# Mutating a minibinder against a HicB-like antitoxin domain

The target was the HicB-like antitoxin of toxin-antitoxin system domain-containing protein.

Target sequence: MKFAPKGKGSGVKSHIFKVVIEEDRFEDGRKAYHASCPALWGCHTWGHTAEEALANIQEAVELYVEDLRAAGEPIPVDPDRGAVEWPSPSVAINV

Starting binder sequence: QFKFKEKIKNGKKYSEEIKLLISEIYKIIRKIKKRLKNDEKKRKVFREGLEVIHILEQAPPNAIINLEITKDGNFKLKIEDDEELQ

Co-folded model of the target and the binder:
């Protein structure tokens, strides 16, 4: 076939970022959860539960990406730090 | 409008107050950005917030942190070293 179908149905790429959740502690001995995104410099936050820390780091990562896009800067692709670009839409879940 | 003024304890780089403040700043940035209509102002709010976060990460032990964030996304950060008490 001289025309391969143009698979231009999306052109949307997924940017996937590894996040790391680690147990930490507040000064009063209560558990804290530290969340970080290794591919984004200085991107880390805390929460009172792992779920909260995950939600907080997701917010931070989204803000970083929004800013990079608005500035016309490239979104990091650094497999060694867990930042990858996938050529089609993706979903991420936590189990 | 958000206001925060506390002395960080025990000279730890990531005291409880700093940890909680950093996580709150991201939430405040998102809230402000949702109200703003201008993309340049949205970018400014995030960049100023990130700068504040990085400065907080470098706060000296026992620093007094005074942070104000207006509804329009203006950050006013003052970090005082509590040397008068030393």
């Amino acid at each position: 076939m001289k025309f391969a179908p143009k698979g231009k149905g999306s052109g949307v790429k997924s940017h996937i970022f590894k996040v790391v959740i680690e147990e930490d502690r507040f000064e009063d001995g209560r558990k804290a959860y530290h969340a970080s995104c290794p591919a984004l410099w200085g991107c880390h936050t805390w929460g009172h539960t792992a779920e909260e820390a995950l939600a907080n780091i997701q917010e931070a990562v989204e803000l970083y990406v929004e800013d990079l896009r608005a500035a016309g800067e490239p979104i990091p692709v650094d497999p060694d730090r867990g930042a990858v670009e996938w050529p089609s839409p993706s979903v991420a879940i936590n189990v | 409008q958000f206001k925060f003024k506390e002395k960080i304890k025990n000279g730890k780089k990531y005291s409880e107050e700093i940890k909680l403040l950093i996580s709150e700043i991201y939430k405040i940035i998102r809230k402000i950005k949702k109200r703003l209509k201008n993309d340049e102002k949205k970018r400014k709010v995030f960049r100023e917030g990130l700068e504040v976060i990085h400065i907080l990460e470098q706060a000296p032990p026992n620093a007094i942190i005074n942070l104000e964030i207006t509804k329009d996304g203006n950050f006013k950060l003052k970090i005082e070293d509590d040397e008068e008490l030393q």

All structures and binding effects described here were computed, not measured.

## 1. S23→Q + R43→Y + H54→F

The first mutant combined S23→Q in binder helix 1 with R43→Y + H54→F in helix 2. Predicted affinity fell far below that of the starting design, which remained the incumbent. S23 had grazed target T45, W46 and N56, R43 had rested against target A70 and A71, and H54 against target W41. The mutant could not be placed reliably, and no single mutation could be blamed.

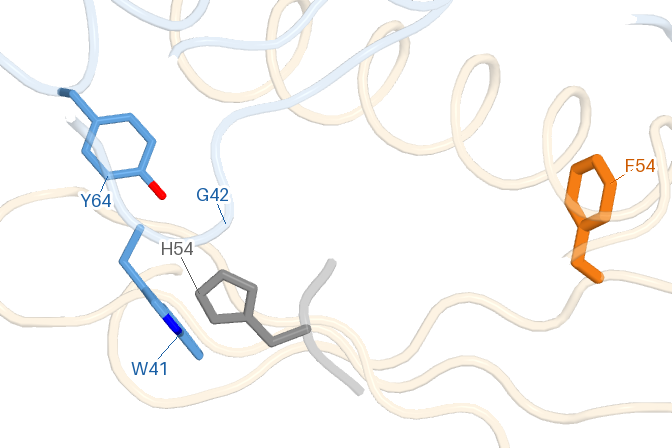
H54→F is overlaid on the earlier pose near target W41, G42 and Y64, with the old side chain gray, the new one orange and target residues blue. Only one of the repeated predictions is pictured each time, with dashes for its possible hydrogen bonds; the text goes by what most predictions agree on, which may be fewer bonds.

## 2. N10→H

N10→H, in a binder loop, left predicted affinity about the same. Neither asparagine nor histidine made lasting contact with the target, which probably explains the tolerance. The incumbent was kept.

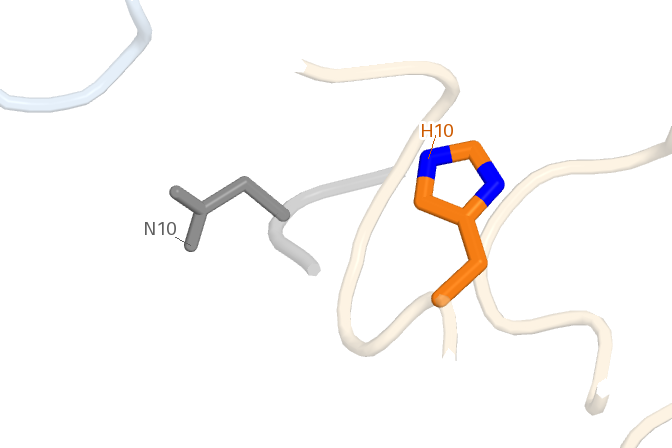
N10→H is shown with the old binder overlaid on the new pose and no target residue near enough to draw.

## 3. S23→T

With S23→T in helix 1, the binder was predicted to bind better. Where serine had only brushed the surface, threonine settled against target T45 and N56 and hydrogen-bonded to the backbone of target W46. Threonine keeps the hydroxyl and adds a methyl group, which may have filled a small gap and steadied the side chain. Elsewhere, binder E16 gained a hydrogen bond to the target E27 backbone, and binder R47 lost its packing against target D67. This mutant became the incumbent.

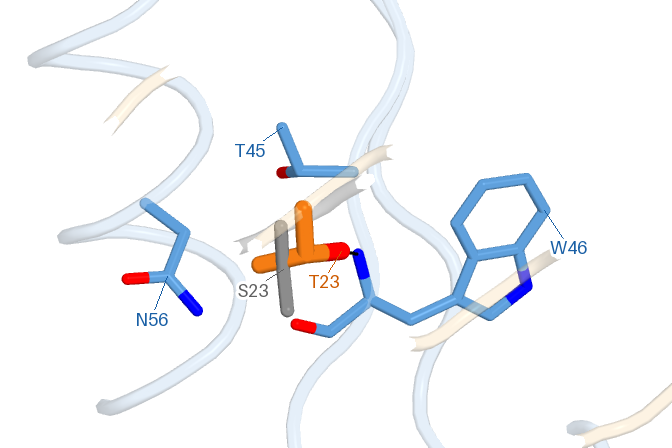
S23→T is shown with target T45, W46 and N56.

## 4. E16→N

The helix 1 mutation E16→N made little difference to predicted affinity. Asparagine kept the contact with target F26 and the hydrogen bond to the target E27 backbone. It removed a negative charge near target E27 and D28 but also gave up packing against E27, so the effects may have been small or offsetting. E16 was retained.

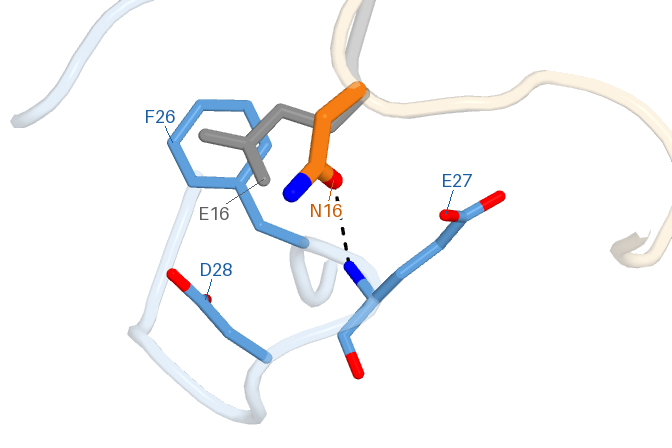
E16→N is shown with target F26, E27 and D28.

## 5. Y26→A

Y26→A, in helix 1, gave a much poorer predicted binder and was discarded. The tyrosine had lain against target T45, A60, L63 and Y64, a largely hydrophobic patch, whereas the alanine mutant had no dependable modelled placement. Removing the ring probably left too little side chain to cover that patch.

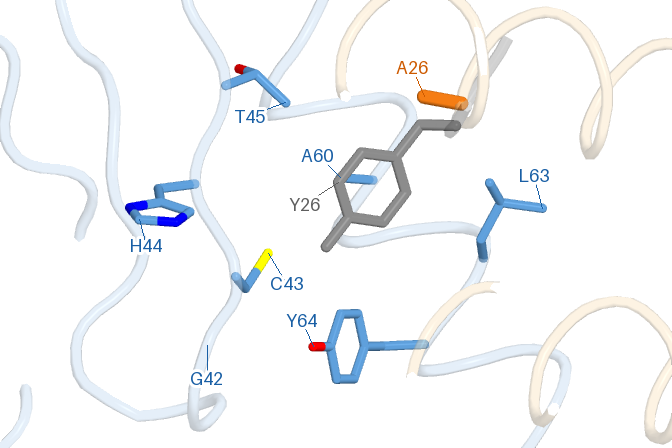
Y26→A is overlaid on the earlier pose near target T45, A60, L63 and Y64.

## 6. K19→E

Predicted affinity fell steeply with K19→E in helix 1. The lysine had formed a salt bridge with target D24, hydrogen-bonded to the target R25 backbone and lain against the rings of target F26 and W46. No reliable complex emerged for the mutant, which was dropped. Glutamate is shorter, cannot donate that hydrogen bond and would be repelled by D24, so all these roles were plausibly compromised.

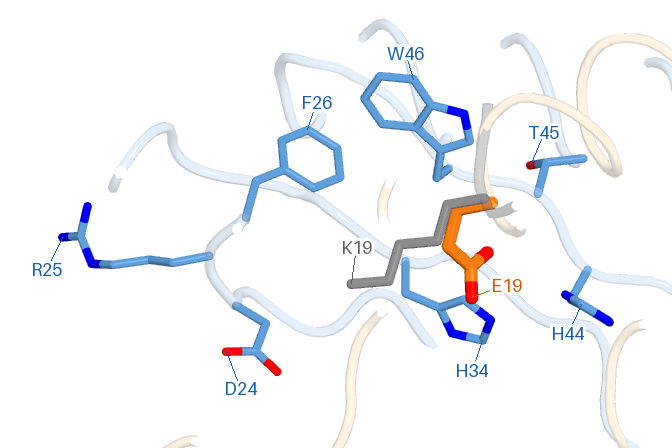
K19→E is shown with target D24, R25, F26 and W46.

## 7. Y26→W

Y26→W, in helix 1, produced a better predicted binder. Tryptophan kept the contact with target A60, traded those with T45, L63 and Y64 for one with C43, and hydrogen-bonded to the target H44 backbone. The indole offers a broad nonpolar face and an NH donor, a combination that seems to suit a hydrophobic patch bordered by a strand.

Binder I22 also reached target H44, binder T23 hydrogen-bonded to target T45, and binder L50 met target G42, although a salt bridge between binder R43 and target D67 was lost. The new incumbent carried T23 and W26.

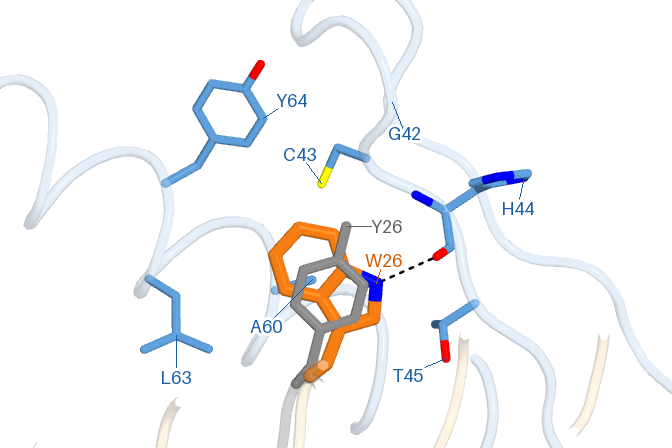
Y26→W is shown with target C43, H44, T45, A60, L63 and Y64.

## 8. I22→Q

The helix 1 mutant I22→Q was predicted to bind far worse. Isoleucine had nestled against the rings of target H44 and W46, which glutamine only skimmed. Binder Y14 also lost target H44, and binder K19 lost its salt bridge with target D24. A flexible polar side chain was apparently a poor substitute for a branched hydrophobic one on this aromatic surface, and I22 stayed.

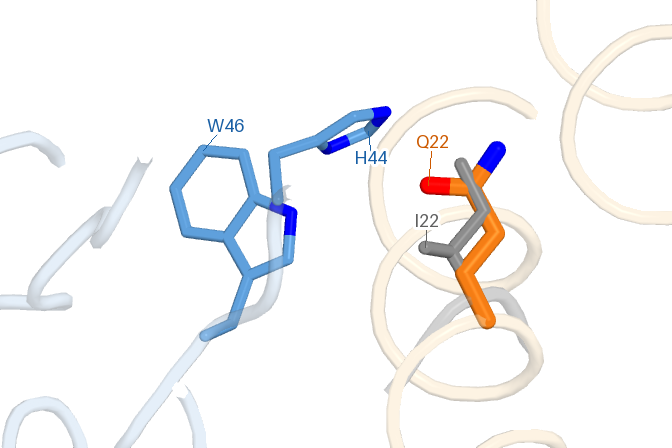
I22→Q is shown with target H44 and W46.

## 9. K3→I + G49→V + E51→Q

This mutant joined K3→I in binder strand 1 to G49→V + E51→Q in helix 2. Its predicted affinity was much lower, and it was set aside. None of these positions held a persistent target contact before or after, so direct contacts did not explain the result. Binder W26 shifted from target C43 toward L63, binder R30 lost its salt bridge with target E66, and binder I53 replaced L50 against target G42. The mutations may have disturbed the binder's own packing, but their effects were not separated.

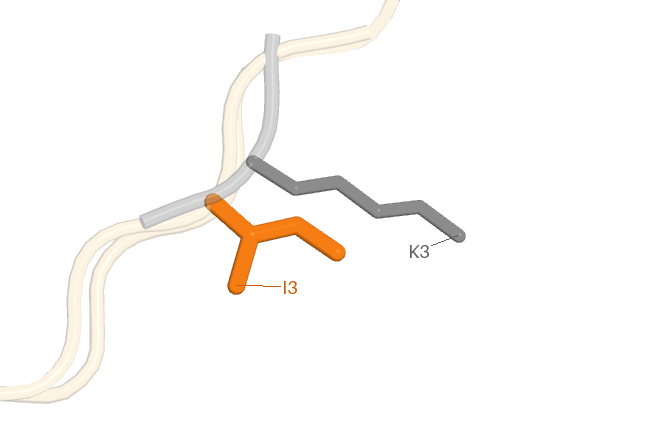
K3→I is shown with no target residue within drawing range.

## 10. E16→K + W26→L + I53→Y

Combining E16→K + W26→L in helix 1 with I53→Y in helix 2 caused a large fall in predicted affinity. E16 had touched target F26 and E27, W26 had engaged target C43, H44 and A60, and I53 had lightly brushed target G42 and H44. The mutant's position on the target was uncertain. Leucine lacks both the ring and the donor of tryptophan, making W26→L a plausible but unisolated cause. The incumbent stood.

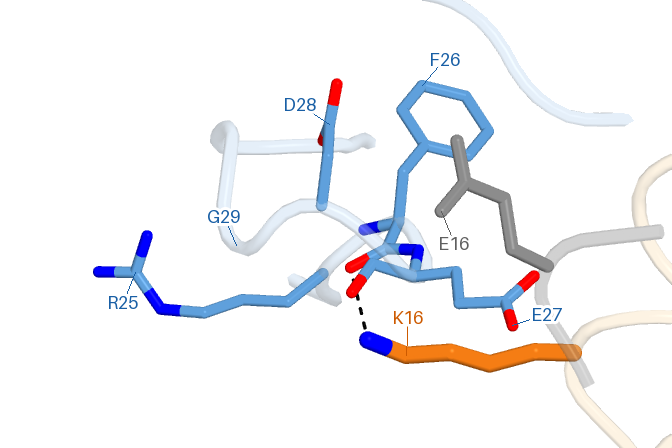
E16→K is shown with target F26, E27 and D28.

## 11. R30→K

After R30→K in binder helix 1, predicted affinity was essentially unchanged. Lysine preserved the packing against target E59 and L63 and the salt bridge with E59, but not the bridge with target E66. That bridge therefore appeared dispensable. The mutation was not adopted.

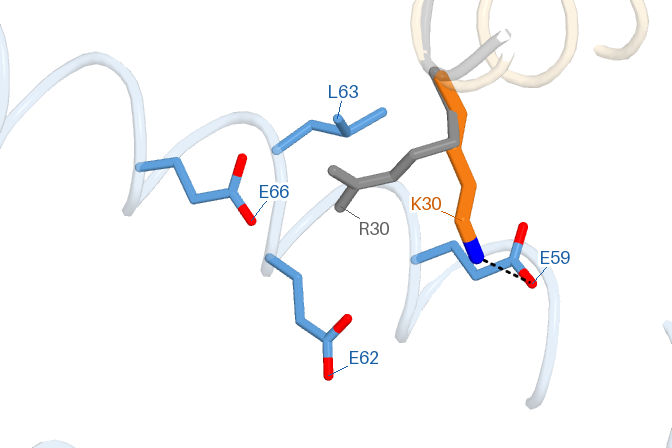
Binder R30→K is shown with target E59, E62, L63 and E66.

## 12. L20→Y

The helix 1 mutant L20→Y was predicted to bind about as well as the incumbent, which was kept. Leucine had touched target F26, while tyrosine found no regular partner on the target. The leucine contact seemed to contribute little.

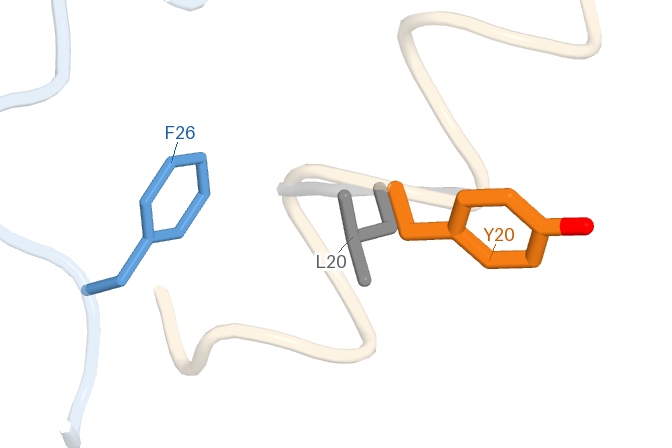
L20→Y is shown with target F26.

## 13. E24→K + E57→D + I65→V

E24→K in helix 1, E57→D in helix 2 and I65→V in strand 2 were introduced together, and predicted affinity rose. Of these binder positions, only 57 consistently touched the target: the shorter aspartate kept the hydrogen bond to target H44 but no longer packed against it. Binder K27 gained a hydrogen bond to target N56 and binder H54 one to the target W41 backbone, while binder Y14 lost target H44. A subtle reseating may have helped, though no individual mutation could be credited. All three were carried into the new incumbent.

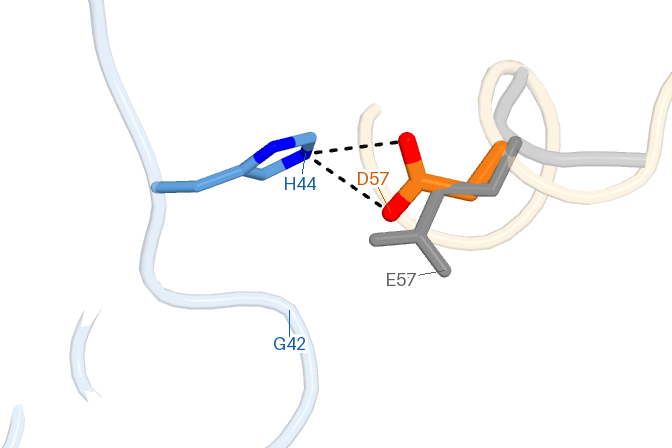
E57→D is shown with target G42 and H44.

## 14. R30→L

R30→L, in binder helix 1, gave neither a better nor a poorer predicted binder. Leucine maintained the packing against target E59 and L63 without arginine's salt bridges to E59 and E66. Binder K27 now paired with target E59, perhaps compensating. Together with the lysine result, this suggested that the aliphatic part of residue 30 mattered more than its charge. The incumbent kept arginine.

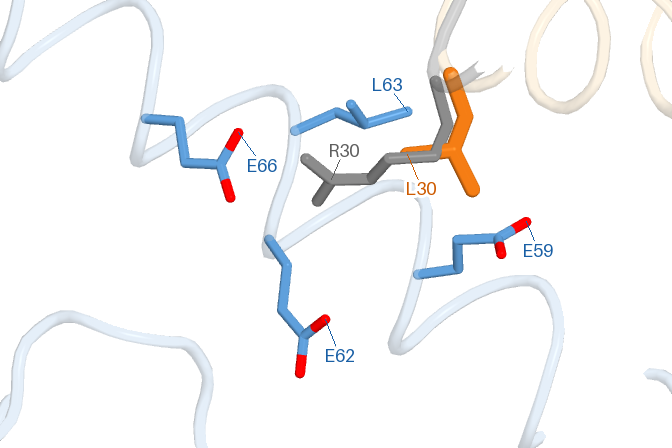
Binder R30→L is shown with target E59, E62, L63 and E66.

## 15. F46→Y

Predicted affinity was lower with F46→Y in helix 2, so the mutation was rejected. Both rings lay against target L63, Y64 and D67, leaving the loss unexplained by the contacts at this position. The added hydroxyl may have been costly to bury there. Binder E16 also moved near the like-charged target E27.

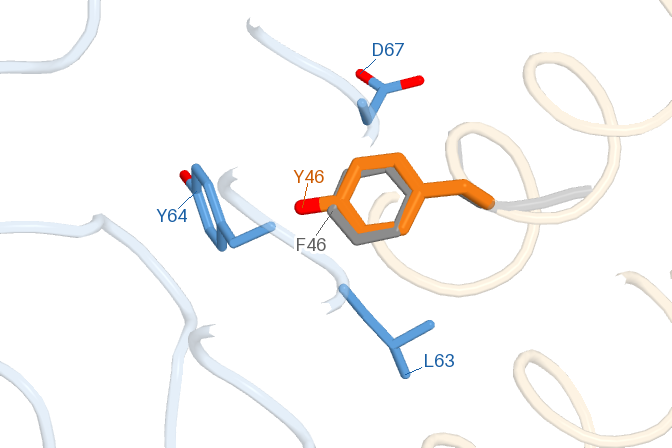
F46→Y is shown with target L63, Y64 and D67.

## 16. K19→E + I22→V + W26→P

The mutant K19→E + I22→V + W26→P, confined to helix 1, was a far poorer predicted binder. It altered the residues that had held target D24, R25 and F26 (K19), H44 and W46 (I22), and C43, A60 and L63 (W26), and it yielded no trustworthy complex. K19→E had already been very damaging alone. Proline removes the indole and tends to break helices, while valine shortens a packing side chain, but their shares remained unknown. None was kept.

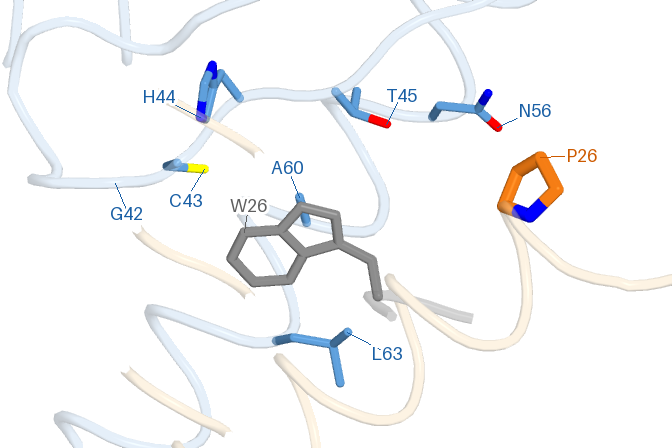
W26→P is overlaid on the earlier pose near target C43, H44, A60 and L63.

## 17. E16→K + R30→Y + F46→Q

With E16→K + R30→Y in binder helix 1 and F46→Q in helix 2, predicted affinity fell sharply. Binder K16 exchanged glutamate's salt bridge with target R30 for one with target D28. Binder Y30 stayed against target E59 and L63 but lacked arginine's salt bridges. Binder Q46 lost target Y64, and binder I29 lost target L63. Since positions 16 and 30 had tolerated other substitutions, loss of the F46 ring was a likely contributor, though it was not tested alone. The incumbent was unchanged.

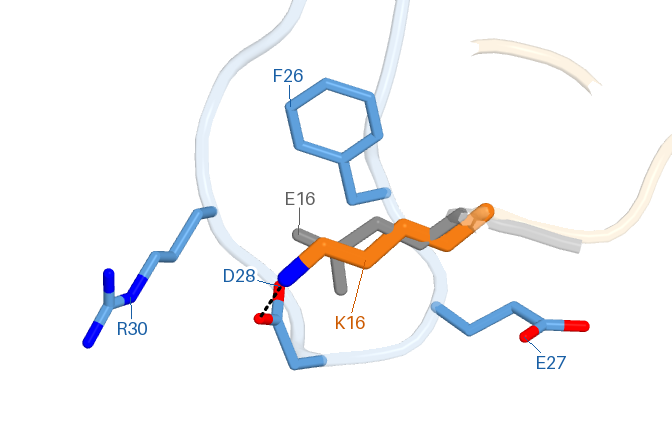
E16→K is shown with target F26, E27, D28 and R30.

## 18. R30→K

R30→K in binder helix 1 was retested on the current incumbent, and predicted affinity stayed roughly level. Lysine again kept target E59 and L63 and gave up the bridge to E66, while binder K27 formed a salt bridge with E59. The tolerance thus held in both backgrounds, and arginine remained.

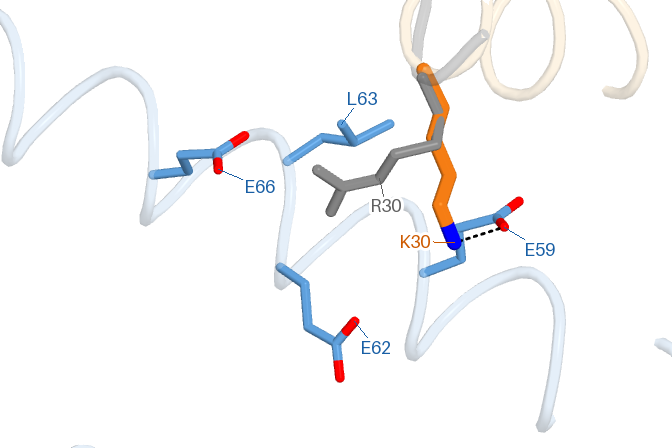
Binder R30→K is shown with target E59, E62, L63 and E66.

## 19. R43→Y

The helix 2 mutant R43→Y was predicted to bind worse and was not kept. Arginine had lain against target A70 and A71. Tyrosine kept A71, traded A70 for D67 and hydrogen-bonded to target E73, while binder R30 lost its bridge with target E66. The new hydrogen bond did not offset the change, perhaps because a flexible, positive side chain better suits this acidic stretch. The first mutant had also carried R43→Y.

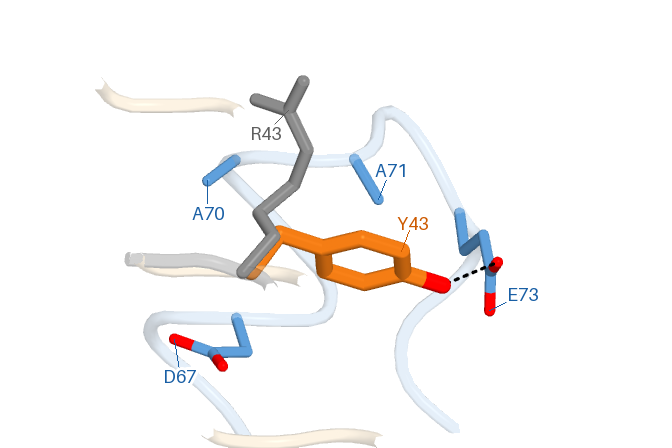
R43→Y is shown with target D67, A70, A71 and E73.

## The final design

The best design was mutant 13, which differed from the start by S23→T + E24→K + Y26→W + E57→D + I65→V. Its predicted affinity was far higher than the starting design's, and its interface was modelled with confidence.

Final binder sequence: QFKFKEKIKNGKKYSEEIKLLITKIWKIIRKIKKRLKNDEKKRKVFREGLEVIHILDQAPPNAIVNLEITKDGNFKLKIEDDEELQ

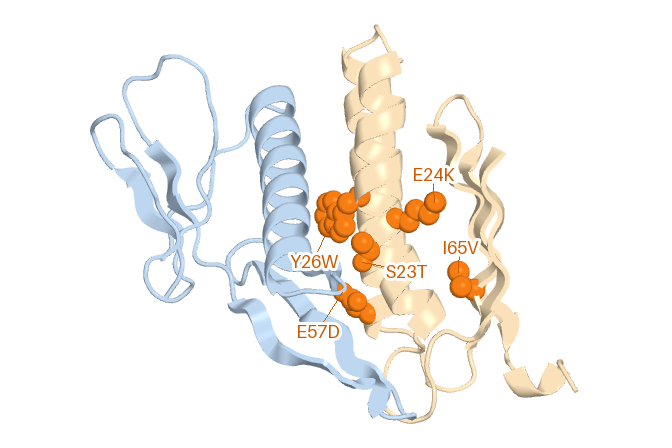
The final complex is shown with the target pale blue, the binder pale orange and side chains that differ from the start as orange spheres.

## What the target wants from a binder

The predictions favored a core set of side chains on binder helix 1. Position 19 suited a long, positive residue reaching target D24 across F26 and W46, and position 22 a hydrophobic one against target H44 and W46. Position 23 favored threonine, hydrogen-bonding to target T45 and the W46 backbone. Position 26 favored a large aromatic, with tryptophan covering target C43, A60 and L63 and bonding to the H44 backbone.

On helix 2, phenylalanine was preferred at 46, against target L63, Y64 and D67, and arginine at 43, beside target A70 and A71. Hydrogen bonds from binder K27, H54 and D57 to target N56, W41 and H44 accompanied the best design, but their separate value was not established. Binder positions 10, 16, 20 and 30 accepted the single substitutions tried, without predicted gain.

The predictions argued against a negative charge at binder position 19, glutamine at 22, loss of the ring at 26, and tyrosine at 43 or 46. They also favored caution away from the interface, where one set of mutations sharply lowered predicted affinity without any steady contact of its own.